Nanobody substitutions against a PemK/MazF family toxin

The surface this nanobody covers spans strands, a helix and neighbouring loops, with hydrophobic side chains bordered by arginines and other polar groups. It belongs to a type II toxin-antitoxin system PemK/MazF family toxin from Alphaproteobacteria.

Target sequence: MTLEPKVGWLLNYSYLWADDHRRGDEEGIKNRPCALVTATRREGDRIVAIVVPVTHSPPADPTTAIEIPAVTKARLGLDAQRSWIICNEANVFAWPGPDLRAAAGRTPPSVWFGPLPPKLATAARQKLLGFARAGRLRQVPRTE

Starting binder: EVQLVESGGGLVQAGGSLRLSCVASGIIAQFYLMAWYRQPPGNERDWVATIFVNLIDYADSVKGRFTVSRDNAKNTLYLQMNSLEPEDTATYYCWDNKHKIWGQGTLVTVSS

Modelled complex:
Amino acid sequence: MTLEPKVGWLLNYSYLWADDHRRGDEEGIKNRPCALVTATRREGDRIVAIVVPVTHSPPADPTTAIEIPAVTKARLGLDAQRSWIICNEANVFAWPGPDLRAAAGRTPPSVWFGPLPPKLATAARQKLLGFARAGRLRQVPRTE
Amino acid sequence: EVQLVESGGGLVQAGGSLRLSCVASGIIAQFYLMAWYRQPPGNERDWVATIFVNLIDYADSVKGRFTVSRDNAKNTLYLQMNSLEPEDTATYYCWDNKHKIWGQGTLVTVSS
């Protein structure tokens, strides 16, 4: 109850890539910033959240991703390396779940890096929905 | 094994309404991302609507007339179709993204 989801914010998360999940992995390899695309109370009583990952690896297909501007990265306290929000896959889980992680250097401890600019958050959500409509979105349910 | 079964199709006059159901059954079904598609006679399957958690989107041709909803307790996805037109005549299919499976379809015929 004390940890409320903040849609449109980056959080630190043990993201499980769709390819790794397909190979049978049940845990993410490392923590990474992820954008909280949406979170809502699903029919009944629990909150279900969708996150998409941030990576330094340039996407092979640029249409799958949105680059985070350097100024945004600086404001959020992220490193200076180029980063992309990958929008053709997502992790889905019951909030808050076991894969949230404290972001380094936050006092008091927090999972949050901070908000994305609203236009960037909207663009990521719209791109994700486009892949969903095209049948090209890979989803990885967490919470098991 | 996850299975999808559509129902609720039938013959209806233009201007009428129908509600389609898609019941998911099987071992474990996490139906976070599901969709409705339709296949008009002699044509390819067209996208109708998507629901991903609380994110919902509709094809322009049905927006304002069709509504997607779901009932977690019944593992059921619904498509409420209002103000039906003869062009809505098609076999309607439910689709589950995680398992990449289709239902068997339910036929909707809209007469003028």

All structures and effects on binding here are computed, not measured in a laboratory. Numbering runs sequentially along each chain and follows no antibody scheme. Each candidate makes substitutions in the incumbent, the best binder so far, which stays in place unless bettered.

1. Following Phe31→Glu, Asp57→Gly and Lys100→Asp, how does the binder compare with the starting design? It is predicted to bind far worse, with no reliable pose. Originally, Asp57 in CDR2 forms a salt bridge with target Arg133, while Phe31 in CDR1 and Lys100 in CDR3 only graze the toxin. Losing the bridge may matter, but the three effects cannot be separated.

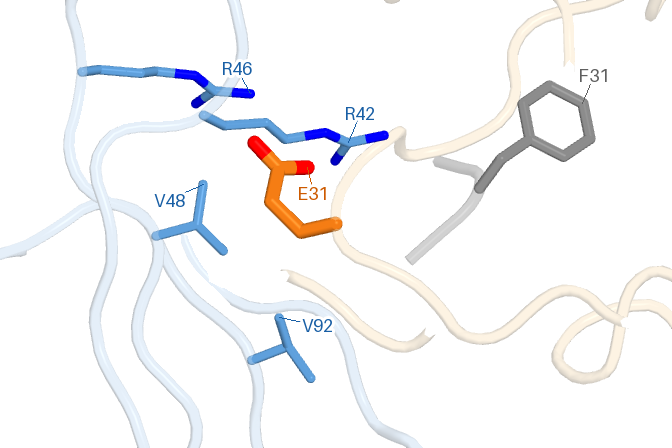
Phe31→Glu is laid onto the earlier pose, with the old side chain gray, the new one orange and target Arg42, Arg46, Val48 and Val92 blue. The close-ups each come from a single predicted structure, whose polar contacts are dashed; the text goes by what most predictions agree on, which may be fewer bonds.

2. How does Asn97→Tyr alter the interaction with the target? The predicted interaction is enhanced. In CDR3, Asn97 hydrogen-bonds to target Gln139 and the Leu137 backbone. Tyrosine instead bonds to the target's Arg133 backbone and rests against Arg133 and Gly135. Binder Thr50 also gains Arg133, although binder Leu33 and Lys98 lose target Leu137 and Pro141, respectively. Closer packing around the arginine seems to repay those losses in this setting, and Tyr97 is carried forward.

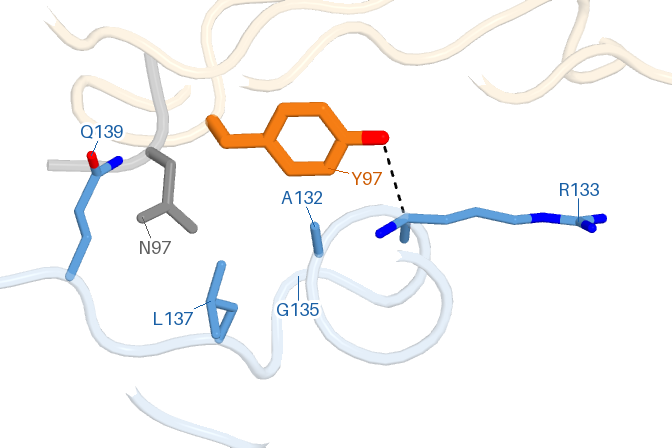
Asn97→Tyr is shown with target Arg133, Gly135, Leu137 and Gln139.

3. Are Phe31→Leu, Phe52→Leu and Leu55→Val together enhancing, neutral or detrimental for affinity? Strongly detrimental in the prediction, which finds no dependable placement. The incumbent's Phe31 has no steady contact, but in CDR2, Phe52 lies against target Ile50, Val92, Leu128 and Leu137, and binder Leu55 against target Thr38, Arg125 and Leu129. Trimming both may loosen this largely hydrophobic fit.

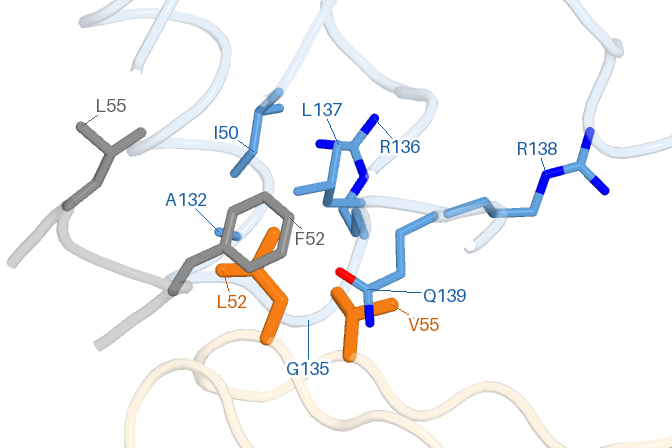
Phe52→Leu and Leu55→Val are shown with target Ile50, Ala132, Leu137 and Gln139.

4. With Gln30→Trp, Phe31→Met and Phe52→Tyr, how does the binder compare with the incumbent? It is expected to bind worse. The two CDR1 positions make little contact before or after. Binder Tyr52 gains a hydrogen bond to target Gln139 but gives up Val92. A hydroxyl may sit poorly beside this nonpolar patch, though its effect is not isolated.

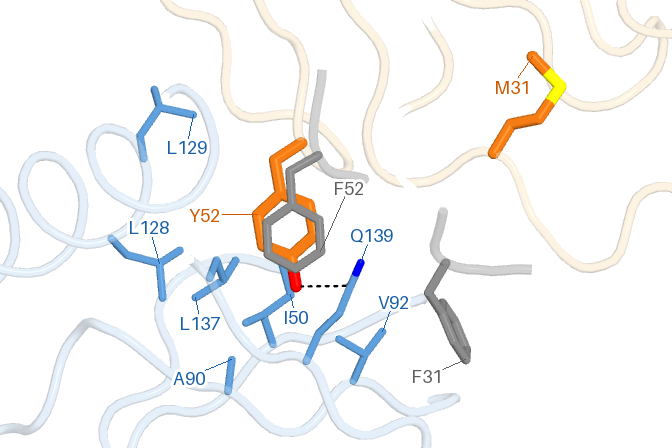
Phe52→Tyr and Phe31→Met appear with target Ile50, Val92, Leu128 and Gln139.

5. What do Leu33→Ile, Asp57→Gln and Tyr97→Trp do to the interaction? The modelled interaction is greatly diminished. In the incumbent, Leu33 touches target Ala132, Asp57 touches target Leu129, and Tyr97 bonds to the target's Arg133 backbone. Tryptophan is bulkier and lacks the hydroxyl, but without a trustworthy pose the cause stays open.

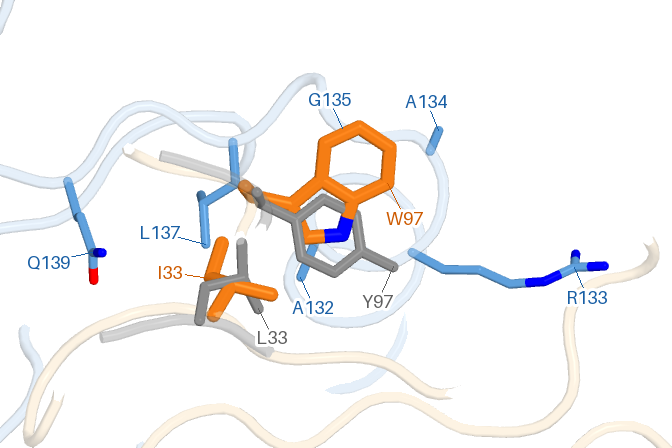
Tyr97→Trp and Leu33→Ile appear with target Ala132, Arg133 and Gly135.

6. Is the combination of Leu33→Phe, Asp57→Glu and Tyr97→Pro enhancing, neutral or detrimental? Strongly detrimental to predicted affinity, and the binder's position becomes uncertain. Glutamate keeps the charge, but phenylalanine may crowd target Ala132, and proline constrains the backbone while removing the ring that meets target Arg133.

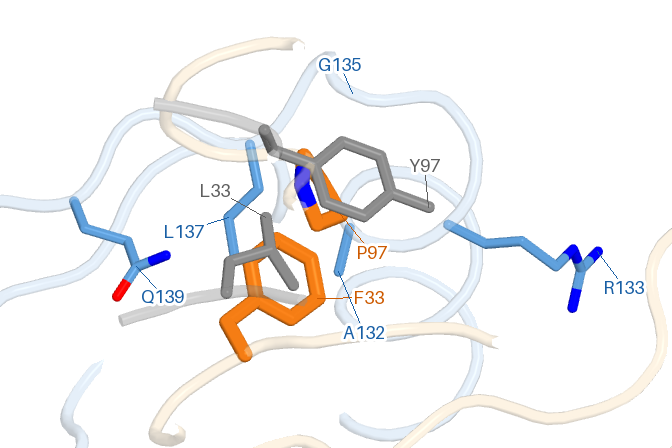
Tyr97→Pro and Leu33→Phe are drawn with target Ala132, Arg133 and Gly135.

7. After Leu33→Glu, Leu55→Phe and Asp57→Gly, how does binding compare? It is computed to be far worse, with no credible complex. Plausible costs include a charge where leucine met target Ala132, a rigid ring by target Thr38 and Arg125, and lost packing against target Leu129.

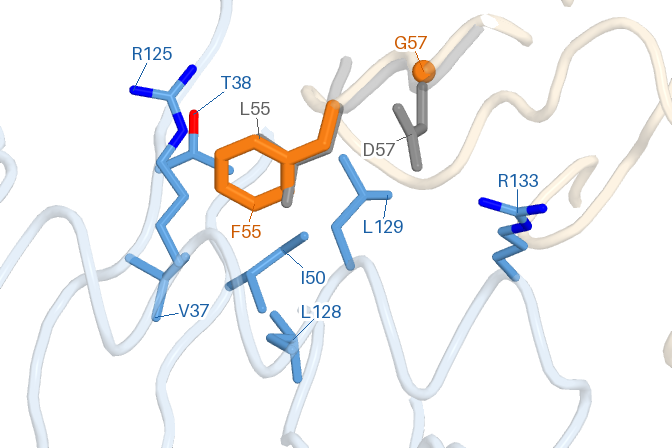
Leu55→Phe and Asp57→Gly are laid onto the earlier pose with target Thr38, Arg125, Leu129 and Arg133.

8. How does Phe52→Leu alone alter the interaction? The predicted interaction is greatly diminished. Leucine keeps target Ile50, Leu128 and Leu137 but loses Val92, and binder Asn54 stops packing against target Thr38. Side-chain shape probably matters here, although such modest contact changes do not fully explain so large a drop.

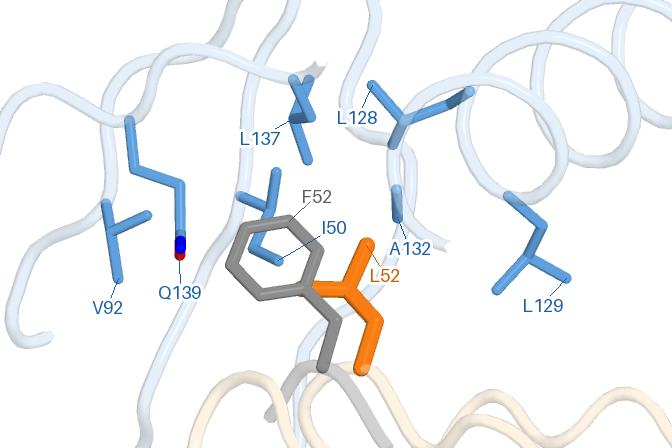
Phe52→Leu is shown with target Ile50, Val92, Leu128 and Leu137.

9. Is Phe52→Ile with Tyr97→Asn enhancing, neutral or detrimental? Strongly detrimental, by prediction, and no convincing pose emerges. The pair removes one ring from the patch around target Ile50 and another from target Arg133, so neither substitution takes the blame alone.

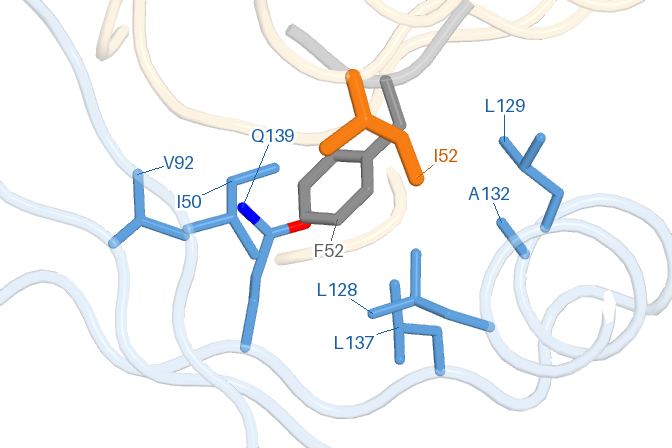
Phe52→Ile is drawn with target Ile50, Val92, Leu128 and Leu137.

10. Following Ala29→Leu, Phe52→Ile and Lys98→Asn, how does the binder compare with the incumbent? It is predicted to bind better. Lys98 has no steady partner, whereas Asn98 hydrogen-bonds to the side chain and backbone of target Gln139. Binder Ile52 covers less of the hydrophobic patch, touching target Ile50 and Gln139, and position 29 still makes no lasting contact. Binder Gln30 gains target Val48 and binder Phe31 gains target Arg46 and Ala94, while the binder's Tyr97 loses its hydrogen bond. The new CDR1 and CDR3 contacts may offset the missing ring. All three substitutions are carried forward.

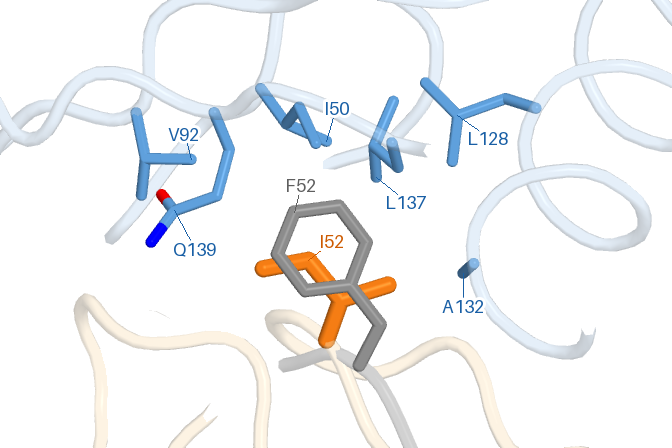
Phe52→Ile appears with target Ile50, Val92, Leu137 and Gln139.

11. How do Asn54→Arg, Asp57→Lys and Asn98→Asp change the interaction? The computed interaction is greatly diminished, with no settled pose. The incumbent's Asn54 bonds to target Thr38 and the Ala39 backbone, a spot that may be too tight for arginine. Lysine swaps a salt bridge with target Arg133 for likely repulsion, and aspartate lacks the amide donor that asparagine offers target Gln139.

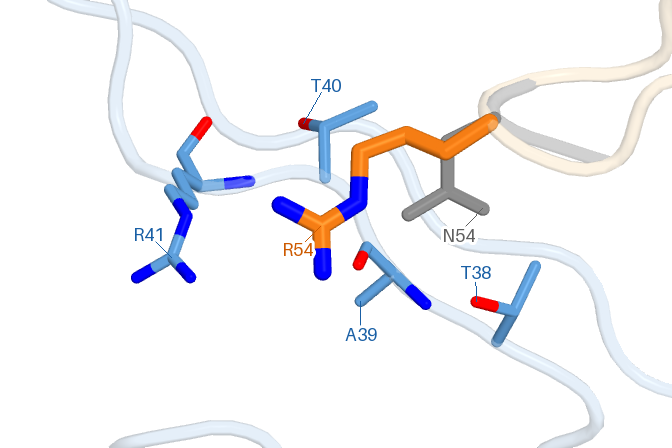
Asn54→Arg is laid onto the earlier pose with target Thr38, Ala39 and Thr40.

12. Are Leu33→Asn and Asn98→Phe enhancing, neutral or detrimental? Enhancing for predicted affinity. Where Leu33 simply leans on target Ala132 and Leu137, asparagine bonds to the Ala132 backbone, and the binder's backbone at positions 31 and 33 bonds to target Gln139. Binder Phe98 trades hydrogen bonds for packing across target Gln139 and Pro141, and binder Tyr97 regains its bond. CDR1 seems to take over the glutamine's polar needs. Both substitutions join the incumbent.

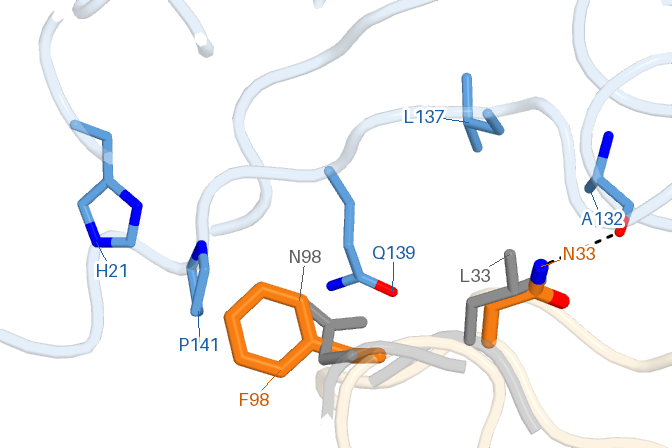
Leu33→Asn and Asn98→Phe are shown with target Ala132, Gln139 and Pro141.

13. After Phe98→Leu, how does the binder compare? It is expected to bind comparably. Leucine also lies against target Gln139 and Pro141, suggesting that an aromatic ring is unnecessary here, though binder Val53 loses target Thr38. The incumbent keeps Phe98.

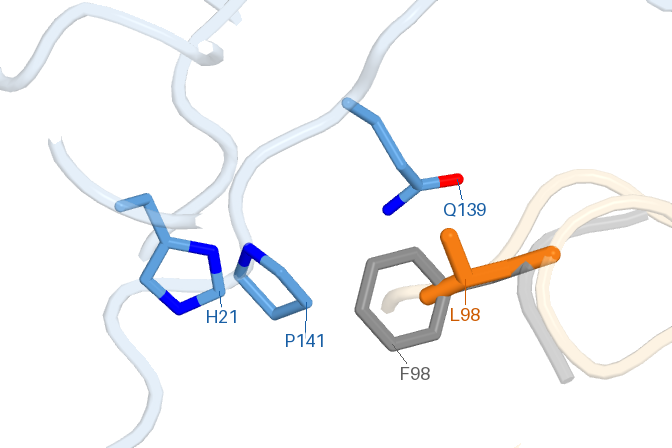
Phe98→Leu is drawn with target His21, Gln139 and Pro141.

14. How do Gln30→Ala and Tyr97→Asn alter the interaction? They leave the modelled interaction about the same. Packing against target Val48 fades to a light touch, and binder Asn97 merely brushes target Gly135, without the bond to Arg133. Contacts gained elsewhere may now make tyrosine dispensable. Neither substitution is kept.

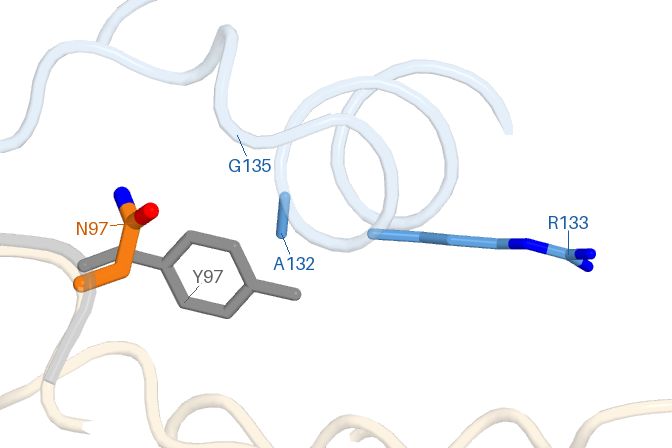
Tyr97→Asn appears with target Ala132, Arg133 and Gly135.

15. Is Phe31→Val enhancing, neutral or detrimental? Strongly detrimental to computed affinity, leaving no reliable pose. Once peripheral, Phe31 now nestles among target Arg46, Val48, Val92, Phe93, Ala94 and Thr143. Short, branched valine probably cannot span that surface.

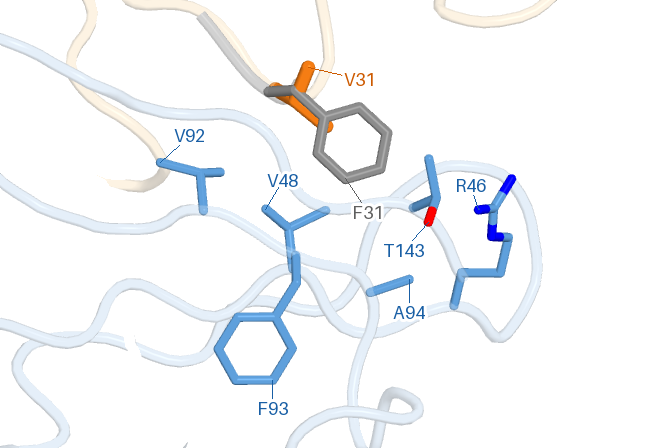
Phe31→Val is shown with target Arg46, Val48, Val92, Phe93, Ala94 and Thr143.

16. Following Asn33→Val, Val53→Ser and Phe98→Met, how does binding compare? It is predicted to be far worse, and the binder cannot be placed with confidence. A valine side chain cannot bond to the target's Ala132 backbone, serine offers less nonpolar surface to target Thr38, Val48 and Ile50, and methionine brings flexibility beside target Pro141. Any of these may contribute.

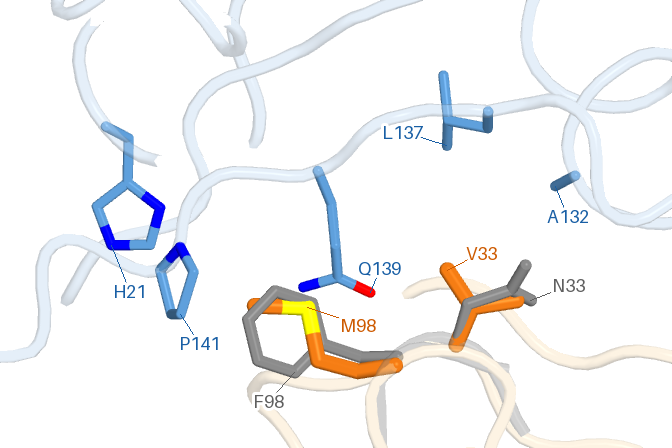
Phe98→Met and Asn33→Val are laid onto the earlier pose with target Ala132, Gln139 and Pro141.

17. What do Asn54→Gln, Leu55→Trp and Tyr58→Phe do to the interaction? The predicted interaction is greatly diminished, with no clear binding arrangement. Binder Tyr58 only skims target Arg133, so the likelier cause is enlarging the two residues that fit around target Thr38.

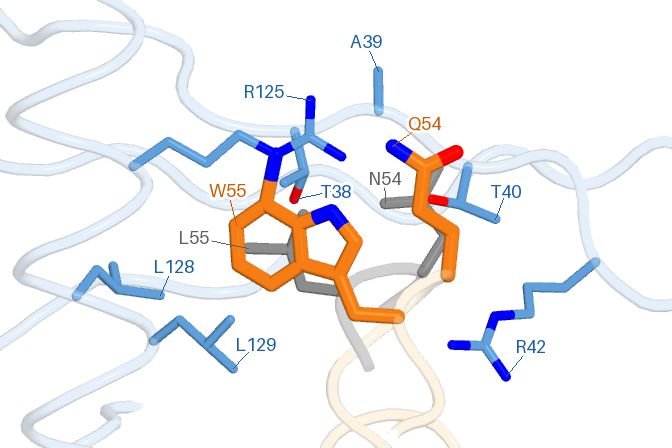
Leu55→Trp and Asn54→Gln appear with target Thr38, Thr40, Arg125 and Leu129.

The best design overall is candidate 12, which differs from the start by Ala29→Leu, Leu33→Asn, Phe52→Ile, Asn97→Tyr and Lys98→Phe. It is predicted to bind far better than the start, through a confidently modelled interface.

Final binder: EVQLVESGGGLVQAGGSLRLSCVASGIILQFYNMAWYRQPPGNERDWVATIIVNLIDYADSVKGRFTVSRDNAKNTLYLQMNSLEPEDTATYYCWDYFHKIWGQGTLVTVSS

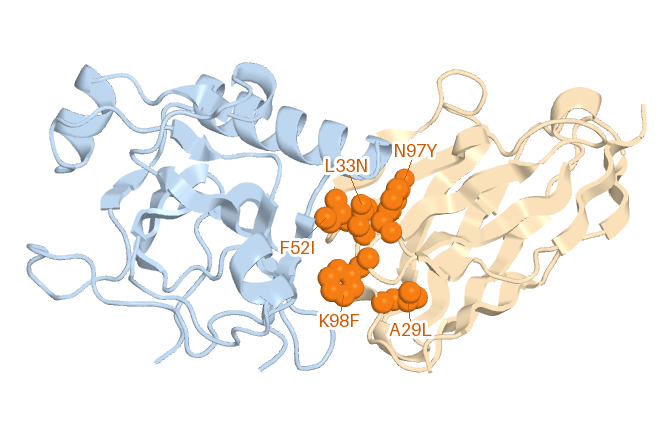
The whole final complex shows the target in pale blue and the binder in pale orange, with side chains that differ from the start as orange spheres.

In CDR1, the predictions favor a large aromatic residue at 31, against the target surface around Val48 and Val92, and a small polar amide at 33, with the binder's backbone bonding to target Gln139. In CDR2, they favor hydrophobic residues at 52 and 53 over target Ile50, asparagine at 54 by target Thr38, leucine at 55 against the helix, and aspartate at 57 facing target Arg133. The support for positions 33, 53, 54, 55 and 57 comes only from combined substitutions. In CDR3, phenylalanine or leucine at 98 suits target Gln139 and Pro141, while tyrosine at 97 helps early and appears optional later.

The predictions argue against shrinking the binder's Phe31 to valine, enlarging positions 54 and 55, or replacing Asp57. Position 52 needs particular care: leucine alone fares badly, and isoleucine appears in both a failure and a gain, so its value seems to depend on the rest of the interface.